Engineer: The target is a bacterial DUF6036 domain-containing protein, possibly just one domain of it.

Target sequence: MKQSTSTDFPTLWKVIDRLDQASILYMLTGSMALNVYGHARATNDMDIVVQISDQNVQKLFRLFEKDFYVSQEAIKEAVANESLFNIIDNETVFKVDLIVAKKDSFSKQQFDRRREIKIGNRTIFVISPEDLILSKLEWSQESLSEIQENDIKNIMRVLDKGLDKKYLETWASARGFKERLKKIYDAVGYQS

Starting minibinder, 63 residues: MSEEYEEEAEELREEIEELLEQLPPKTRDMIEFTMTLALEVRPDNVEVLRQYLEQVKEEIARQ

Co-folded model of the target and the binder:
Amino acid sequence: MKQSTSTDFPTLWKVIDRLDQASILYMLTGSMALNVYGHARATNDMDIVVQISDQNVQKLFRLFEKDFYVSQEAIKEAVANESLFNIIDNETVFKVDLIVAKKDSFSKQQFDRRREIKIGNRTIFVISPEDLILSKLEWSQESLSEIQENDIKNIMRVLDKGLDKKYLETWASARGFKERLKKIYDAVGYQS
Amino acid sequence: MSEEYEEEAEELREEIEELLEQLPPKTRDMIEFTMTLALEVRPDNVEVLRQYLEQVKEEIARQ
């Protein structure tokens, strides 16, 4: 019973298997990654970062057009703007947000640090917990909402010594949110 | 871990499985998948299961 329910997620595996077939690097992020590393919260969001360029637009459309709602124009726009597009599984109605990875060194570092997780004989890639924290700090621009700040605190409390604090501090300094990271460290009792 | 921890984990898994049947398939799939990943990554399986039991109960209450 529990082994069959723990590995069944048809929409997710359709997307992952096709990304792998196309040799497109990916990682799960957002609320799913939050629930893996921190305190679980309700979510229906499926967020996947993908490393793609203009060369992949036609291929991506063809990969999904038969059984997903997908717009080739939306893919083109997402690639051009380093933004996102969605696809919707026609059978399950699950929406999947595909987030176009930026081309800078920070994004490349995040992909190099992806967590590889094995479930039976299958493999899935998830953003590292440090990079999930960094992405939340960067996304919030000027200040974190209370919910987002609590998400970060929960990851820190749960993983504690399992977090690479030097990596966090290095990139927070380089990207301009060292003070915001320090505030959160103080709140969870981290010493630096 | 002790045998008492393993027994608690099994009891928590059984309760979670029973309660998950009360949720819509999409919500059930998401919770089961993220719990499976968390159990692979996090150091304390009993704490993961307690947390997910709480989430499942909260989700049922939201219906």
């Amino acid at each position: 019973m529990k082994q069959s329910t723990s590995t069944d997620f048809p929409t997710l595996w359709k997307v992952i298997d096709r990304l792998d077939q196309a040799s497109i690097l990916y990682m799960l992020t957002g609320s799913m990654a939050l629930n893996v590393y921190g305190h679980a919260r309700a979510t229906n969001d499926m967020d996947i970062v993908v490393q793609i360029s203009d060369q992949n637009v036609q291929k991506l459309f063809r990969l999904f057009e038969k059984d997903f709602y997908v717009s080739q124009e939306a893919i083109k726009e997402a690639v051009a703007n380093e933004s996102l597009f969605n696809i919707i599984d026609n059978e399950t109605v699950f929406k999947v947000d595909l987030i176009v990875a930026k081309k800078d060194s920070f994004s490349k570092q995040q992909f190099d640090r992806r967590r590889e997780i094995k479930i039976g004989n299958r493999t899935i890639f998830v953003i590292s917990p440090e990079d999930l924290i960094l992405s939340k700090l960067e996304w919030s621009q000027e200040s974190l909402s209370e919910i987002q700040e609590n998400d970060i605190k929960n990851i820190m409390r749960v993983l504690d010594k399992g977090l690479d604090k030097k990596y966090l501090e290095t990139w927070a300094s380089a990207r301009g949110f060292k003070e915001r990271l320090k505030k959160i460290y103080d709140a969870v009792g981290y010493q630096s | 871990m002790s045998e008492e921890y393993e027994e608690e984990a099994e009891e928590l898994r059984e309760e979670i499985e029973e309660l998950l049947e009360q949720l819509p398939p999409k919500t059930r799939d998401m919770i089961e998948f993220t719990m499976t990943l968390a159990l692979e990554v996090r150091p304390d399986n009993v704490e993961v299961l307690r947390q997910y039991l709480e989430q499942v109960k909260e989700e049922i209450a939201r219906q």

Where does it sit?

Analyst: Its second helix lies across a largely nonpolar patch that includes target F9, M32, V36, I117 and I119. The following loop and third helix meet the target's stretch from N35 to R41. All structures and binding effects here are computed, and no binder has been made or tested.

Engineer: What does the first trial, T27V+L37E, do?

Analyst: Predicted binding is greatly reduced, with no reliable pose. In helix 2, binder T27 only grazes target N44, whereas L37 rests against target V36, I117 and I119. Burying a charge there is probably costly, though the mutations aren't separated.

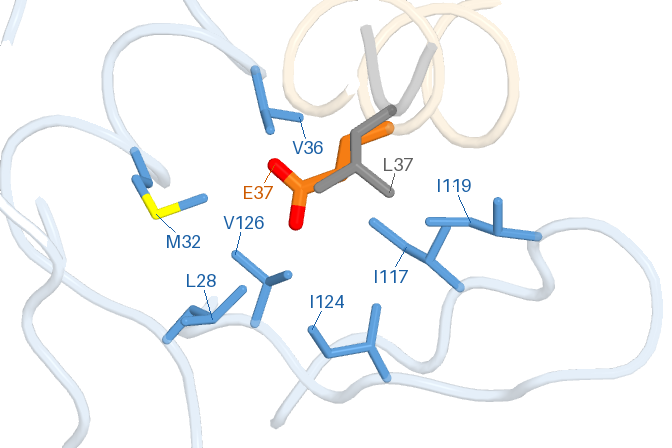
L37E near target V36, I117 and I119, with the old side chain gray, the new one orange and target residues blue. In every panel, a dashed line is a polar contact in that particular model; the text follows the consensus of the predictions, so the two can differ.

Engineer: And I31L, in the same helix?

Analyst: Predicted binding is essentially unchanged. The isoleucine has no consistent target contact, and leucine only brushes target N35 and R41. The starting design remains the parent.

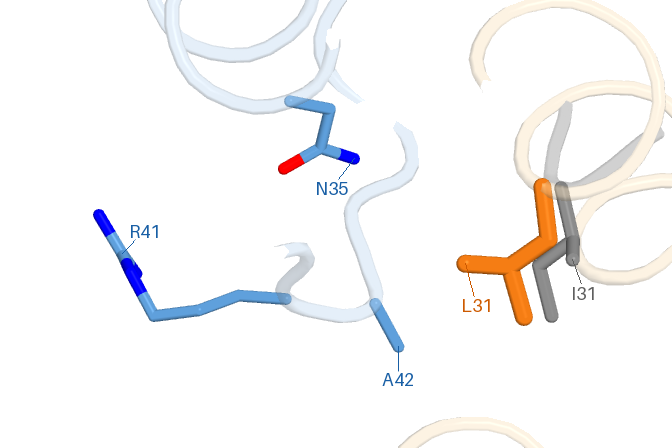
I31L with target N35, R41 and A42.

Engineer: What about lengthening an acid with D29E?

Analyst: The predicted effect is neutral. Either acid leans on target F9. Binder K26 loses its hydrogen bond to the target's V93 backbone, and binder M30 leaves target F94, at no apparent cost.

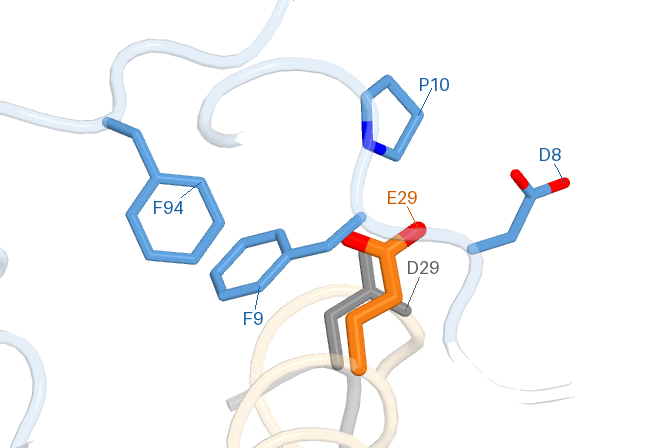
D29E with target D8, F9, P10 and F94.

Engineer: How does F33L+L37I fare?

Analyst: Its predicted effect is negative. Leucine at binder 33 keeps target F9, L12 and M32 but loses W13, I119 and I124, while isoleucine at 37 trades target I117 for I124. Both remain nonpolar, so shape may be the issue, but neither can be singled out.

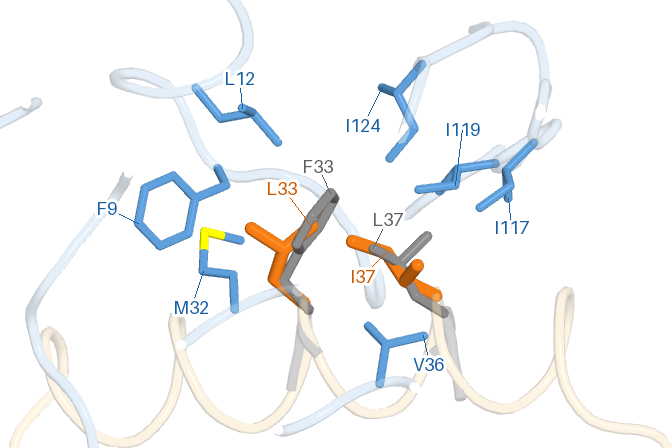
F33L+L37I with target F9, L12, M32, V36 and I119.

Engineer: Suppose we go aromatic with L37F?

Analyst: Predicted binding is reduced. The ring leaves target I117 and reaches F9, L28, M32, N35 and I124, but the pose shifts. Binder K26 loses target V93 and F94, and binder D29 loses F9. The ring seems to fit only by displacing the helix.

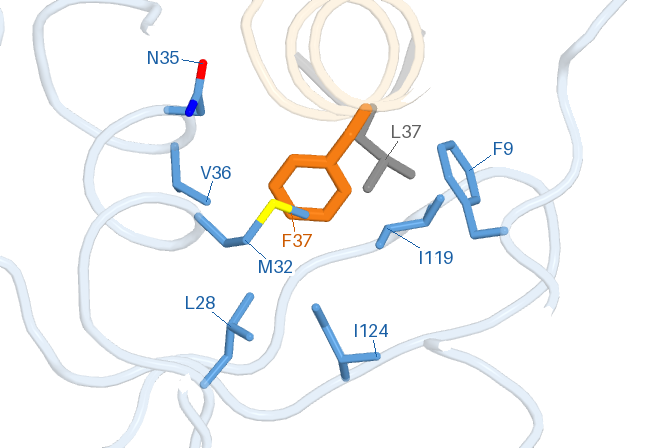
L37F with target F9, L28, M32 and V36, the old binder laid onto the new pose.

Engineer: And L37M?

Analyst: That leaves predicted binding about the same. Methionine keeps target V36 and I119 but not I117. The pose moves here too, losing some contacts and gaining others, including binder I31 against target A42. A flexible nonpolar chain may adapt more easily than a ring.

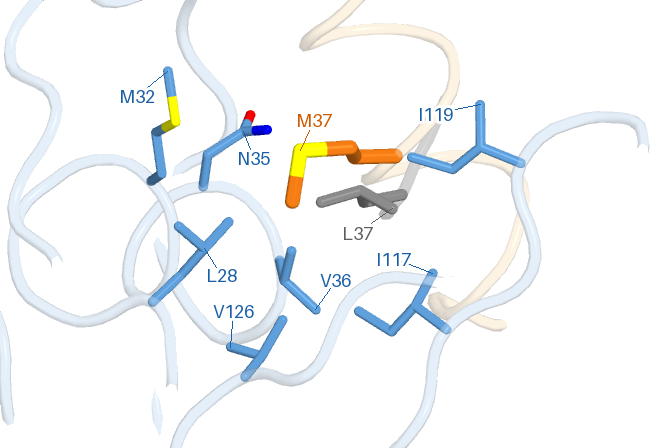
L37M with target V36, I117 and I119.

Engineer: What happens with E32P?

Analyst: The predicted effect is strongly negative, and no dependable pose emerges. Binder E32 hardly reaches target T5, so losing that contact explains little. Proline lacks the backbone NH needed for helical hydrogen bonding and probably disrupts helix 2.

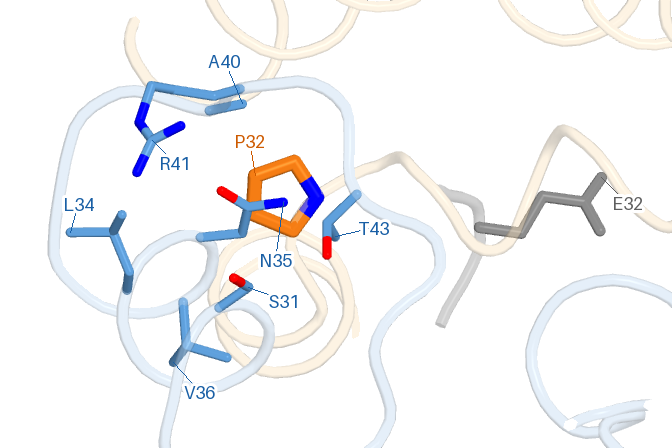
E32P laid onto the earlier design's pose, with target N35, V36, A40 and R41.

Engineer: What comes of T36H+Q55E?

Analyst: Predicted binding is improved, and this becomes the parent. Binder H36 sits against target I119, as threonine does. In helix 3, E55 keeps target A40 and R41, adds A42, and moves its backbone hydrogen bond from R41 to A42. Binder R42 also trades a bond to the target's G38 backbone for bonds to N35 and V36. An acid may suit the neighborhood of target R41, but either mutation could be responsible.

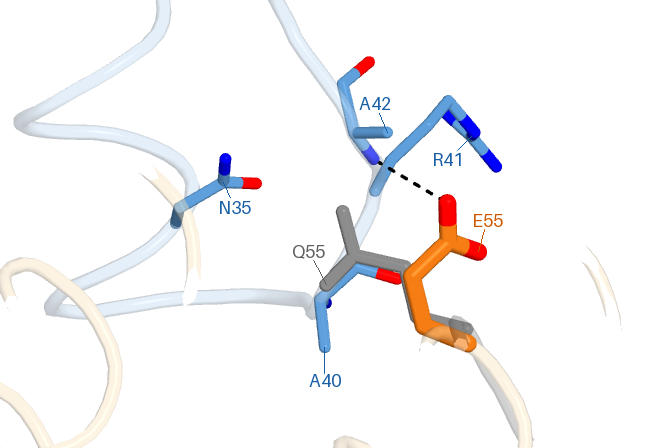
Q55E with target N35, A40, R41 and A42.

Engineer: How about shrinking a side chain with F33V?

Analyst: The predicted effect is positive, so F33V is carried forward. Valine keeps target F9 and L12, giving up W13, M32, I119 and I124, while binder H36 gains target T7. Those losses don't explain an improvement. The helix may seat more comfortably without the ring, although the earlier leucine, paired with L37I, brings no such benefit.

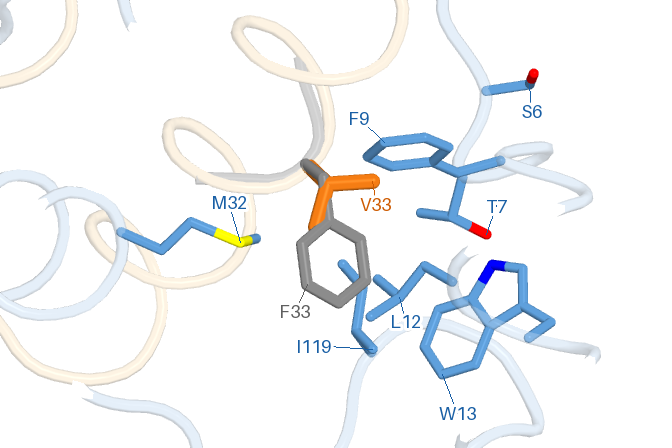
F33V with target F9, L12, W13 and M32.

Engineer: What does R42Q do in the binder's loop?

Analyst: Predicted binding is effectively unchanged. Arginine hydrogen-bonds to the target backbone at N35, V36 and H39. Glutamine bonds at V36 and G38 instead, and still touches target Y37 and V158. A neutral donor appears sufficient here, but the parent keeps arginine.

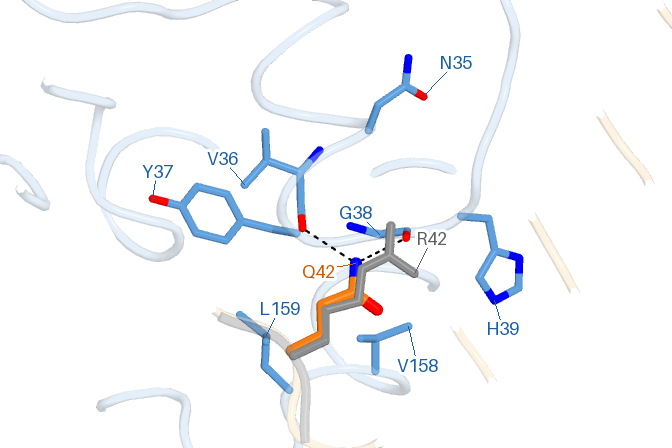
R42Q with target N35, V36, G38, H39 and V158.

Engineer: And P43Y+Y52K?

Analyst: Together they reduce predicted binding. The binder's loop proline skims target V158 and L159, and tyrosine there finds no lasting contact. In helix 3, binder Y52 bonds to the target's N35 backbone and rests on A40, whereas lysine scarcely reaches N35. Binder R42 loses its N35 bond too. Removing the ring may matter, but so may freeing the loop from proline's constraint.

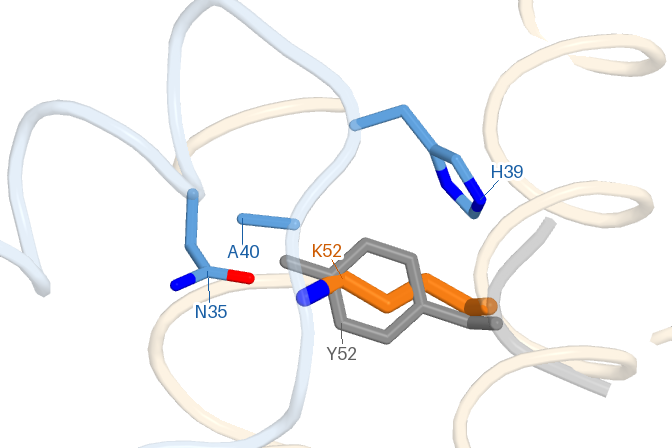
Y52K with target N35, H39 and A40.

Engineer: What about I31L+E32R?

Analyst: This pair improves predicted binding and makes the new parent. Binder L31 gains a contact with target A42, and R32 lies against target S6, as glutamate does. I31L alone is neutral on the starting design, so the gain could come from the charge reversal, the pairing or the changed background.

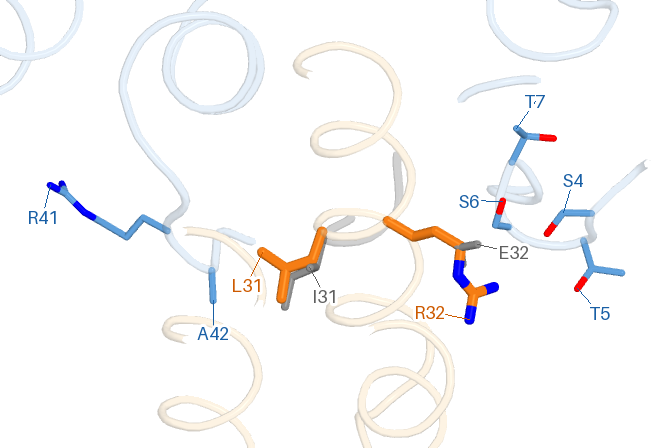
I31L+E32R with target S6, R41 and A42.

Engineer: What if D29E+R42Q go in together?

Analyst: Predicted binding is sharply reduced. The pose shifts, with binder E29 forming hydrogen bonds to target T11 and L12. Binder Q42 has no stable target contact, and binder M30 comes off target F9 and M32. The new bonds apparently can't replace those anchors, even though each mutation is neutral on an earlier parent.

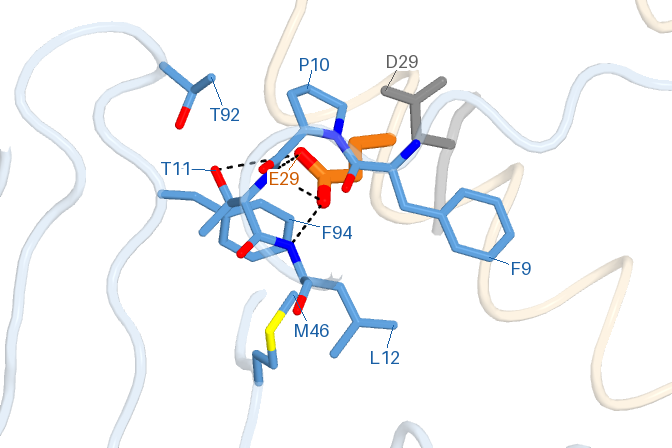
D29E with target F9, P10, T11, L12 and F94.

Engineer: How does E40Y do, in helix 2?

Analyst: It has a large negative predicted effect. Both side chains touch target I117, but binder L37 loses target I117 and I124, and binder T34 loses N35, despite new contacts by binder L37 and A38. The ring may disturb neighboring packing, or the acid's charge may matter near target K118. The contacts don't fully explain so large a drop.

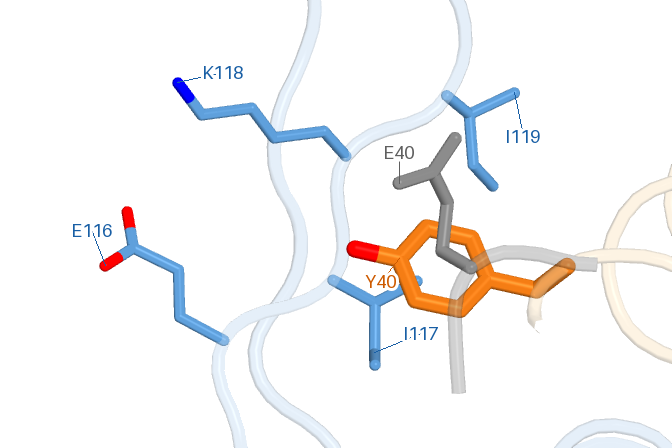
E40Y with target E116, I117, K118 and I119.

Engineer: And E6R+R13F, in helix 1?

Analyst: The predicted effect is negligible. Neither binder position holds a contact with the target before or after, which probably explains the indifference. The parent stays.

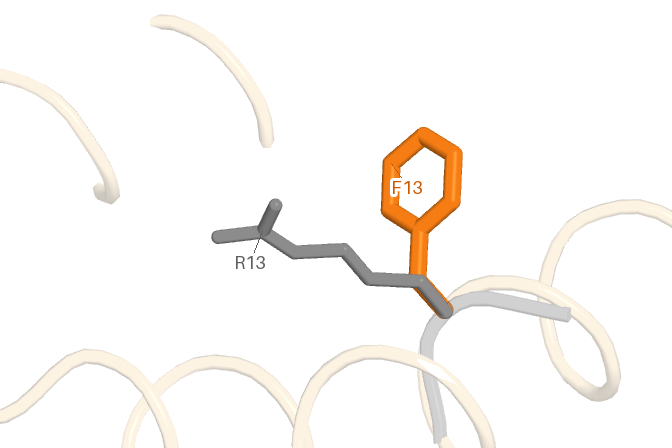
R13F, with no target residue close enough to draw.

Engineer: What does R42Q do alone on the current parent?

Analyst: Again, predicted binding is about unchanged, so arginine stays. Glutamine replaces arginine's bonds with ones to the target backbone at V36 and G38. Binder V41 gains target V36, while binder Y52 loses its bond to N35. The drop with D29E+R42Q therefore seems to need D29E, by itself or in combination.

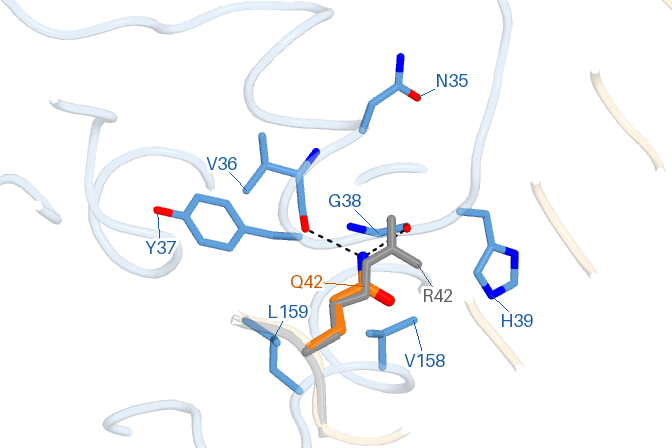
R42Q with target V36, Y37, G38 and V158.

Engineer: Which design is best overall?

Analyst: The one carrying I31L+E32R+F33V+T36H+Q55E. Its predicted binding is greatly improved over the start, and its interface is modelled with confidence.

Final sequence: MSEEYEEEAEELREEIEELLEQLPPKTRDMLRVTMHLALEVRPDNVEVLRQYLEEVKEEIARQ

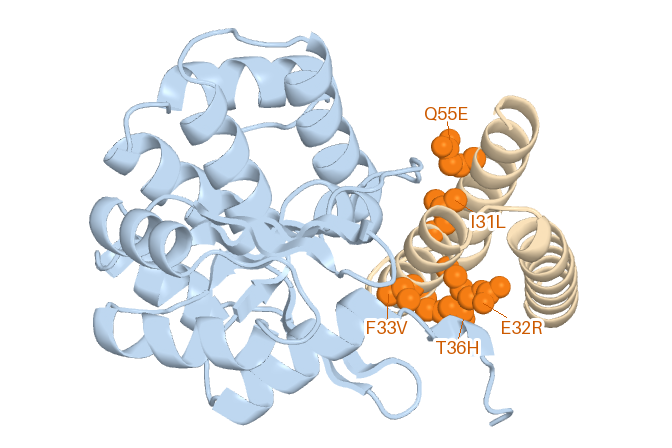
The whole final complex, with the target pale blue, the binder pale orange and the side chains that differ from the start as orange spheres.

Engineer: So what does this target want from a binder?

Analyst: The predictions favor an unbroken second helix with a well-fitted nonpolar face. Binder 37 suits leucine, or methionine, against target V36 and I119, and binder 33 does better with valine than phenylalanine beside target F9. Binder M30, T34 and V41 extend that face, though they aren't varied.

Around it, the predictions favor a hydrogen-bond donor at binder 42, arginine or glutamine, for the backbone near target V36. They also support keeping binder D29, E40, P43 and Y52, and adopting H36 with E55 and L31 with R32 as pairs.

They disfavor proline within helix 2, aromatic rings at binder 37 or 40, and probably a charge at 37. Extra contacts are no guarantee of better predicted binding, and mutations that look harmless separately need checking together on the current parent.